# Editing a minibinder against a clostridial anti-sigma factor antagonist

An alanine stands out at the binding site of this target, an anti-sigma factor antagonist from Clostridia: its backbone accepts hydrogen bonds from separate helices of the starting design, an 86-residue minibinder. All structures and outcomes here were computed by a structure prediction model, not measured, and real binding may differ.

Target sequence: MPVTIETNGSTMTARLSGELDHHHTQKLREEIDRSVQKERPARLALDFSGVEFMDSSGIGLVLGRYRMMQELNGKLVLRAMPPHIRRVMRVAGIGSLEIEEESCV

Starting binder: NAENLPPPTLEEARELAEIFRRQDEALREMQAGGGVAALDRFAEQSDRFMELYLRMAAKGRARLLFQAEDPEDAMERVRRWLEENQ

A model of the two together, with the target as the first chain:
């Protein structure tokens, strides 16, 4: 399923959905990275509101985008994480990194 | 439910401790300017954690970790459980 990518000002938002696992994340990574390299946003927001399941591929998606944004001197934002996803990410160490978290507003 | 939560096995607890220890080391290296190599080591430990967590969850042993707020809290809960069940 394709990722929805929108840019508003200096913030690019990638809306994720369904399962973030080995089979589904490759195309997501490629599309997000292509858009970021083209647009070079100050902020990349990963919106998790539609995410149902995540394994280590989902962690890799987040950390790879964190690395990319660090190289661009930009910021990564994790948006609208369901509580179970947020908790697992924090215990996996994501909360120790300089990554903003935003709830759904 | 007043029942005790299923704990990690001793082997799982040891692996968690190693994962979190190595992750903390990588984080300190990142903060000291260790660059991409330190981030890659950090990421490796996060991947290992996620794989172990899912294996534990499939066997009904992840509830203690699921209650934790961060790696340090998770290790404290595991350590306390092991000490109390000597």

That alanine is the target's Ala92, and its partners were the binder's Gln23 in helix 1 and Ser46 in helix 2. Helix 2 supplied most of the interface, reaching from the target's Tyr66 and Arg67 to its Met54 and Asp55. Helix 1 also touched the target's Ser96 and Leu97, while helices 3 and 4 met the stretch from Arg87 to Gly93. Each trial edited the best design so far, the incumbent, and was compared with it.

Trial 1. The binder's Phe49, which lay in helix 2 against the target's Val91 and Ala92, was changed to Met. Predicted binding was much weaker, and no reliable bound arrangement emerged. Methionine is also hydrophobic, so this patch probably needed the broad, rigid face of a ring.

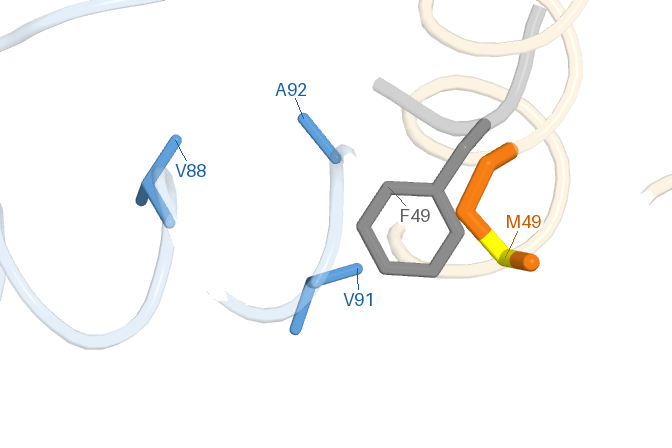
Phe49 to Met near the target's Val88, Val91 and Ala92, with the old side chain gray, the new one orange and target residues blue. The close-ups each come from a single predicted structure, whose polar contacts are dashed; the discussion ignores those that don't recur across predictions.

Trial 2. Asp73 to Glu lengthened an acidic side chain in binder helix 4 that had no consistent contact with the target. The variant came out ahead in the prediction and became the incumbent. Glu73 did not engage the target either, but the binder's Glu69 gained a backbone hydrogen bond to the target's Arg90. Glutamate suits helices better than aspartate and may have steadied this region.

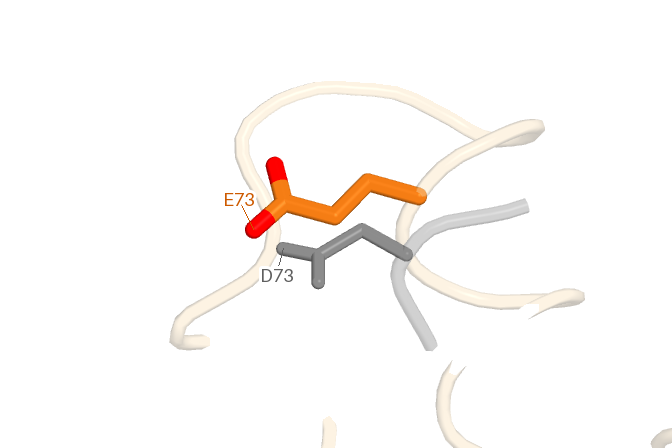
Asp73 to Glu, with no target residue near enough to draw.

Trial 3. In binder helix 3, Phe66 rested on the target's Arg87 and made a backbone hydrogen bond to it. The edit was Phe66 to Glu, and it was computed to be strongly unfavorable. The model could no longer place the binder with confidence. An acid beside an arginine looks attractive, but this particular design may have depended on the ring's packing.

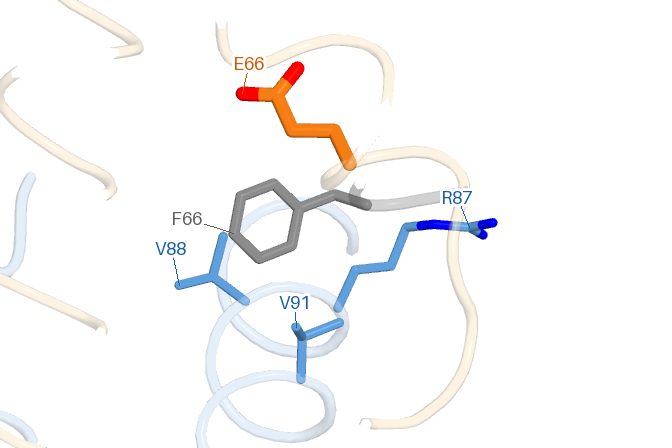
Phe66 to Glu beside the target's Arg87, Val88 and Val91.

Trial 4. Asp47 to Ile altered a residue of binder helix 2 that leaned on the target's Ser56. This variant was predicted to bind much more tightly and took over as incumbent. Ile47 packed against the target's Ile59, and the binder's Glu51 took up the contact with Ser56, although its Met50 lost touch with Ala92. The likely gain was replacing a charge, which is costly to shield from water, with a hydrocarbon side chain beside a nonpolar surface.

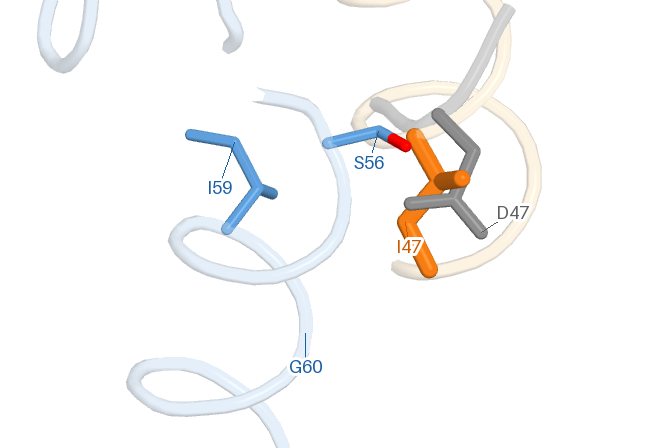
Asp47 to Ile with the target's Ser56, Ile59 and Gly60.

Trial 5. Farther along helix 2, the binder's Leu54, which touched the target's Asp55, was shortened to Ala. The design came out behind in the prediction. Ala54 made no lasting contact, and the return of the binder's Met50 to the target's Ala92 did not compensate. Leucine's reach apparently helped cover this edge of the site, even against a polar residue.

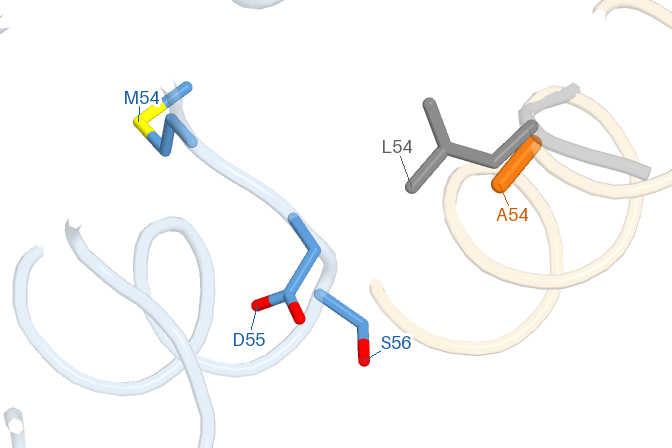
Leu54 to Ala near the target's Met54, Asp55 and Ser56.

Trial 6. Pro71 of binder helix 4, seated against the target's Val91 and Gly93, was replaced by Phe. Predicted binding hardly moved, so the incumbent stayed. Phe71 formed a main-chain hydrogen bond with the backbone of the target's Arg90 and kept the Gly93 contact, but no longer packed on Val91. Replacing proline frees a backbone NH, and here the new bond and the lost packing may have canceled out.

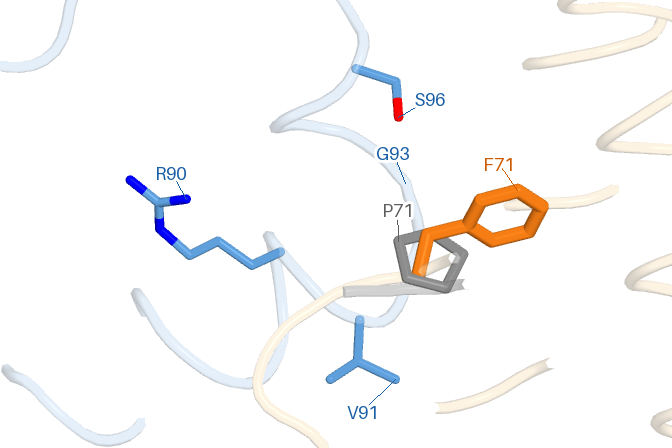
Pro71 to Phe among the target's Arg90, Val91, Gly93 and Ser96.

Trial 7. Two binder edits came together, Ser46 to Glu and Leu65 to Glu. Ser46 had hydrogen-bonded to the backbone of the target's Ala92, while Leu65, in helix 3, had only grazed its Val91. The pair fell far behind in the prediction, leaving no dependable model of the complex. Glutamate cannot donate a hydrogen bond as serine does, and both edits put charge near nonpolar residues, so either could have been responsible.

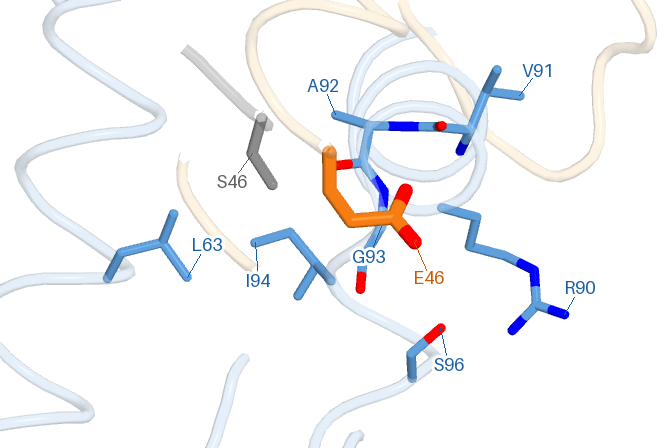
Ser46 to Glu, overlaid on the earlier design's pose, with the target's Leu63, Arg90 to Ile94 and Ser96.

Trial 8. Phe42 to Thr exchanged a ring in binder helix 2 that spanned the target's Gly93, Ser96 and Leu97. The result was far weaker predicted binding. Thr42 had no stable contact, and the binder's Glu69 lost its bond to the target's Arg90, while the binder's Phe20 and Ser46 picked up packing on Val91 and Ala92, respectively. Glycine leaves room for a large partner, and threonine was probably too small to fill it.

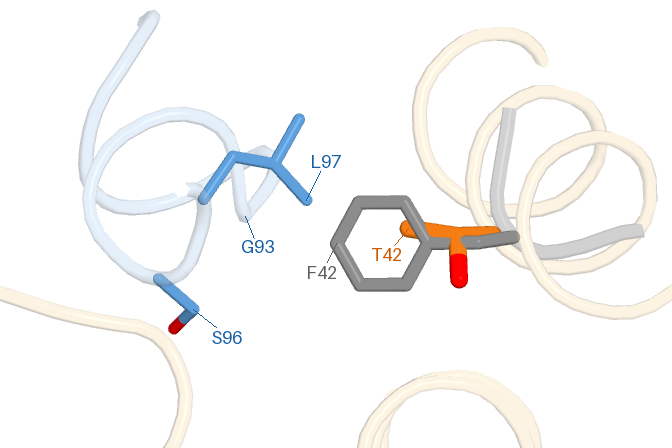
Phe42 to Thr opposite the target's Gly93, Ser96 and Leu97.

Trial 9. The binder's Leu27, in helix 1 against the target's Ser96, became Ile. The edit was computed to be unfavorable and was dropped. Ile27 still packed on Ser96, so the contacts did not explain the difference.

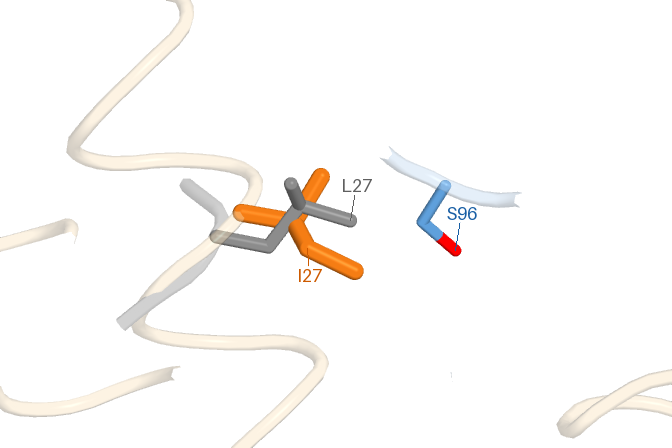
Leu27 to Ile beside the target's Ser96.

Trial 10. Phe66 to Glu was tried again, now with Trp81 to Tyr in binder helix 4. The binder's Phe66 had a backbone hydrogen bond to the target's Arg87, and Trp81 had no regular target contact. The combination was predicted to bind more tightly, and both edits were carried forward. Glu66 merely brushed Arg87 and Tyr81 stayed off the interface, leaving no obvious cause. The contrast with trial 3 could have come from Tyr81, from the Ile47 acquired in between, or from both.

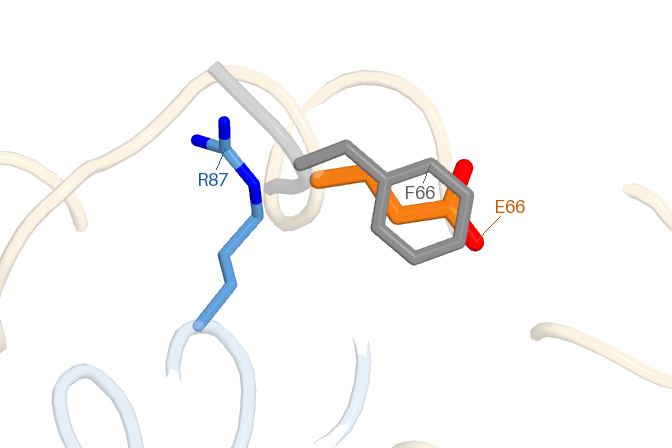
Phe66 to Glu next to the target's Arg87.

Trial 11. Asp40, in binder helix 2, formed a salt bridge with the target's Arg67 and was changed to Leu. Predicted binding was weaker. Leu40 scarcely reached Arg67, and the binder's Ile47 lost a contact with the target's Gly60. Unlike the aspartate at position 47, this one had an opposite charge to pair with, which probably explains why a hydrophobic replacement fared differently.

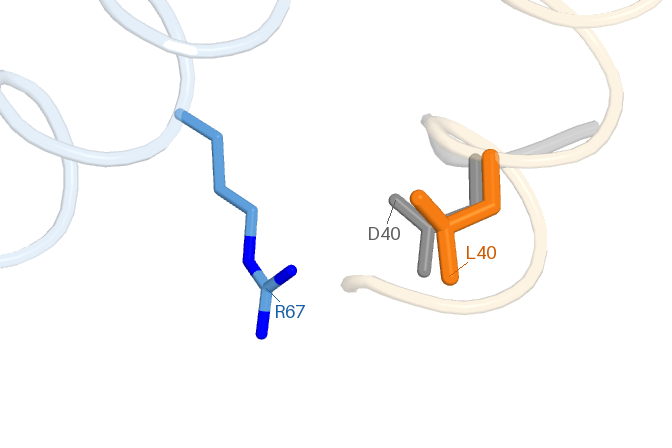
Asp40 to Leu facing the target's Arg67.

Trial 12. This trial combined Tyr53 to Arg with Glu66 to Leu. The binder's Tyr53, in helix 2, lay on the target's Val88, and Glu66 lightly touched its Arg87. Together the edits were computed to be highly unfavorable. Arg53 still met Val88 and Leu66 made a backbone hydrogen bond to Arg87, but the binder's Ile47 left the target's Ile59 and Gly60, and its Met50 left the target's Met54. Helix 2 seemed to have loosened, though neither edit could be singled out.

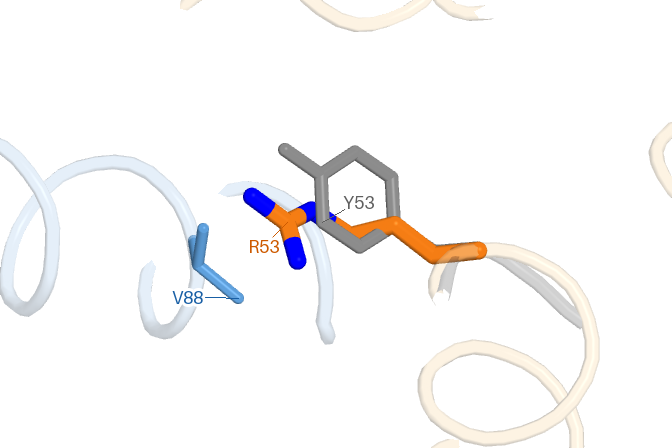
Tyr53 to Arg at the target's Val88.

Trial 13. Leu65 to Lys revisited the residue of binder helix 3 that just skimmed the target's Val91. The variant was predicted to bind far more weakly. Lys65 made only a glancing contact, with the target's His84. The binder's Glu51 gained a hydrogen bond to the target's Ser56 and its Pro71 met Arg87, but the pairings of binder Met50, Tyr53 and Glu69 with target Met54, Val88 and Arg90 all disappeared. Such widespread changes suggest that leucine helped hold the binder's helices in position, a job poorly suited to a charged residue, as trial 7 had also hinted.

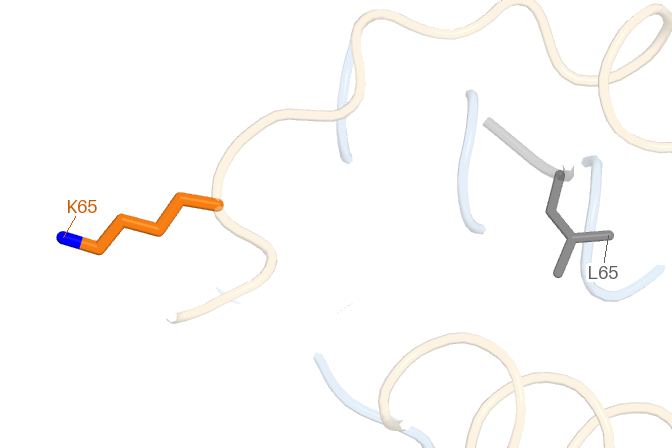
Leu65 to Lys, with the earlier binder overlaid on the new pose and no target residue near enough to draw.

Trial 14. The binder's Pro71, still against the target's Val91 and Gly93, was changed to Arg. Predicted binding was stronger, making this the new incumbent. Arg71 formed the same backbone-to-backbone hydrogen bond with the target's Arg90 as Phe71 had, yet retained packing on both Val91 and Gly93. The binder's Leu39 also reached the target's Leu97, while Glu69 gave up its bond to Arg90. A long, flexible side chain may have allowed bond and packing to coexist where a ring had not.

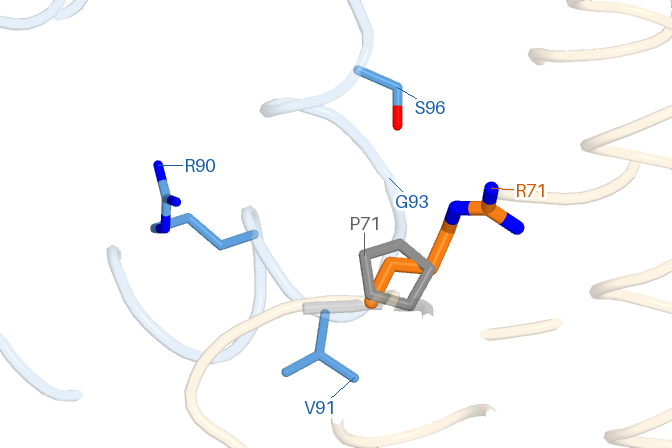
Pro71 to Arg among the target's Arg90, Val91, Gly93 and Ser96.

Trial 15. Glu51 to Thr was paired with Ala74 to Tyr. The binder's Glu51 packed on the target's Ser56, and Ala74, in helix 4, was in marginal contact with its Val91. The pair came out behind in the prediction. Thr51 nearly lost Ser56, while Tyr74 packed on Val91. The binder's Ser46 and Leu65 gained packing on the target's Ala92 and Val91, and Glu66 formed a salt bridge with its Arg87. However, the bond from binder Arg71 to target Arg90 and the contact of Ile47 with Gly60 were lost. These losses may have outweighed the gains, but the edits were not tested separately.

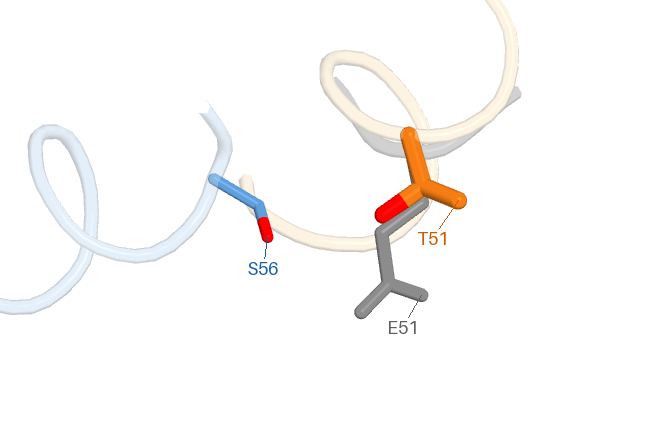
Glu51 to Thr beside the target's Ser56.

Trial 16. The edits were Met30 to Thr and Glu66 to Asp. In the incumbent, Met30 of binder helix 1 touched the target's Leu97, and Glu66 had a backbone hydrogen bond to its Arg87. The prediction was about level, and neither edit was kept. Thr30 fell out of contact, whereas Asp66 formed a salt bridge with Arg87. A loss and a gain may have balanced, or both may have mattered little.

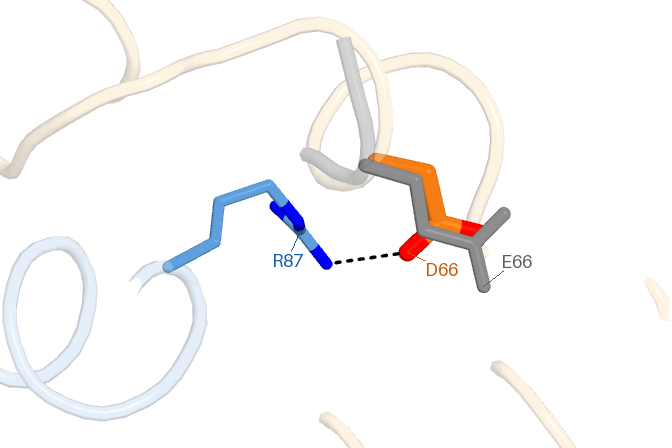
Glu66 to Asp near the target's Arg87.

Trial 17. Leu27 to Ile was repeated on the newer incumbent, where the binder's leucine still lay on the target's Ser96. This time the edit was computed to be roughly neutral, and the incumbent stood. Ile27 again kept the contact. Its penalty in trial 9 perhaps depended on the surrounding sequence or reflected variability in the prediction.

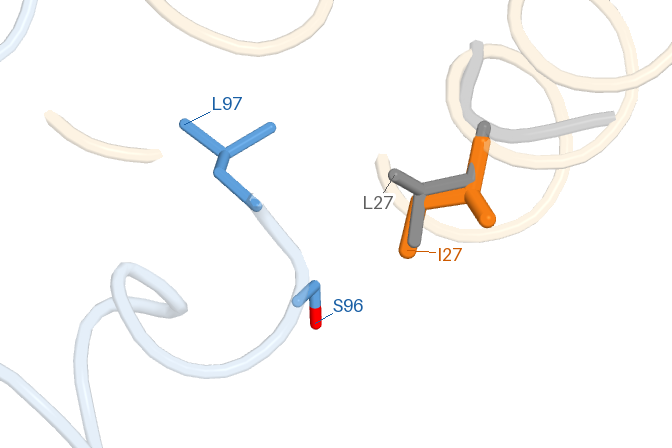
Leu27 to Ile with the target's Ser96 and Leu97.

Trial 18. The binder's Ser46, hydrogen-bonded to the backbone of the target's Ala92, was changed to Phe. The design came out far behind in the prediction. The ring packed widely, against the target's Ile59, Leu63, Met89, Ala92, Gly93 and Ile94, but the hydrogen bond was gone. The binder's Met30 and Leu39 also lost the target's Leu97, and Ile47 lost Gly60. The bulky side chain probably propped the surfaces apart, so a larger footprint at this position did not mean a better fit.

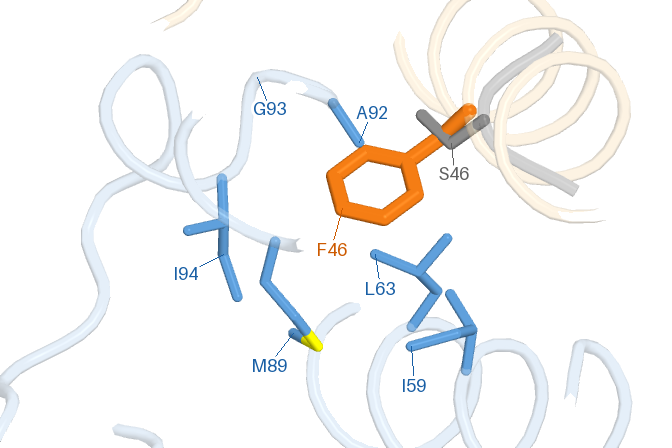
Ser46 to Phe amid the target's Ile59, Leu63, Met89, Ala92, Gly93 and Ile94.

Trial 19. Leu27 to His placed a polar ring at the binder position that packed on the target's Ser96. Predicted binding was essentially unchanged, and the edit was not adopted. His27 kept the packing and added a hydrogen bond to the backbone of Ser96. That gain may have been offset as the binder's Leu39 left the target's Leu97 and Ile47 left Ile59 and Gly60.

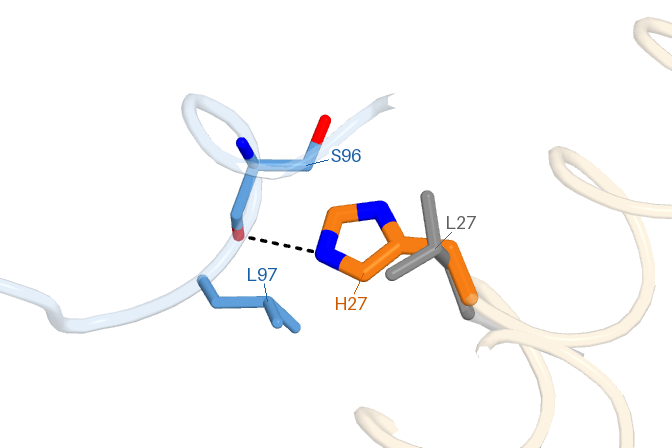
Leu27 to His alongside the target's Ser96 and Leu97.

The best design overall was the one from trial 14, carrying Asp47 to Ile, Phe66 to Glu, Pro71 to Arg, Asp73 to Glu and Trp81 to Tyr. It was predicted to bind much more tightly than the starting design, with a confidently modelled interface.

Final binder: NAENLPPPTLEEARELAEIFRRQDEALREMQAGGGVAALDRFAEQSIRFMELYLRMAAKGRARLLEQAEDREEAMERVRRYLEENQ

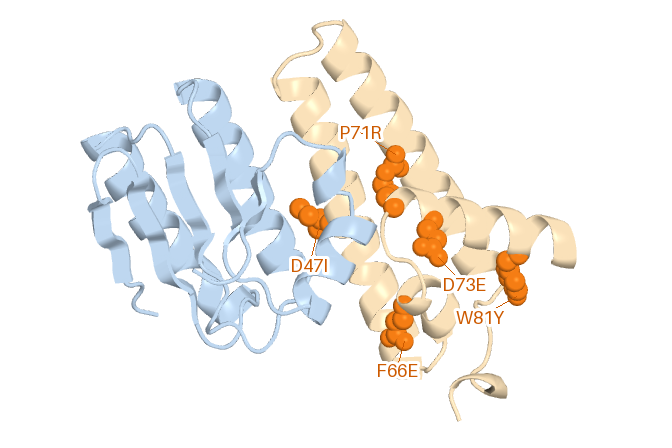
The final complex, with the target pale blue, the binder pale orange and side chains that differ from the start as orange spheres.

For this target, the predictions favored a binder anchored by helix 2. They preferred aromatic rings at binder position 42, over the target's Gly93 and Leu97, and at 49, over Val91 and Ala92. Between them, a small hydrogen-bond donor at 46 suited the backbone of Ala92. The largest predicted gain came from a hydrophobic residue at binder position 47, facing the target's Ile59. The binder's Met50 and Tyr53 continued this surface over the target's Val88, though neither was tested alone. At the ends of the site, the predictions favored an acid at binder position 40 for the target's Arg67 and a leucine-sized side chain at 54 for its Asp55.

Outside helix 2, the predictions favored Leu at binder position 65 and, at 71, a residue such as Arg that could bond to the backbone of the target's Arg90 while still covering Val91. Position 27 offered no gain, and the effect of Glu at 66 depended on context. They argued against bulk at 46, charge at 65, giving up the rings at 42 and 49, and breaking the salt bridge to Arg67. New contacts were a poor guide whenever they came at the expense of the packing along helix 2.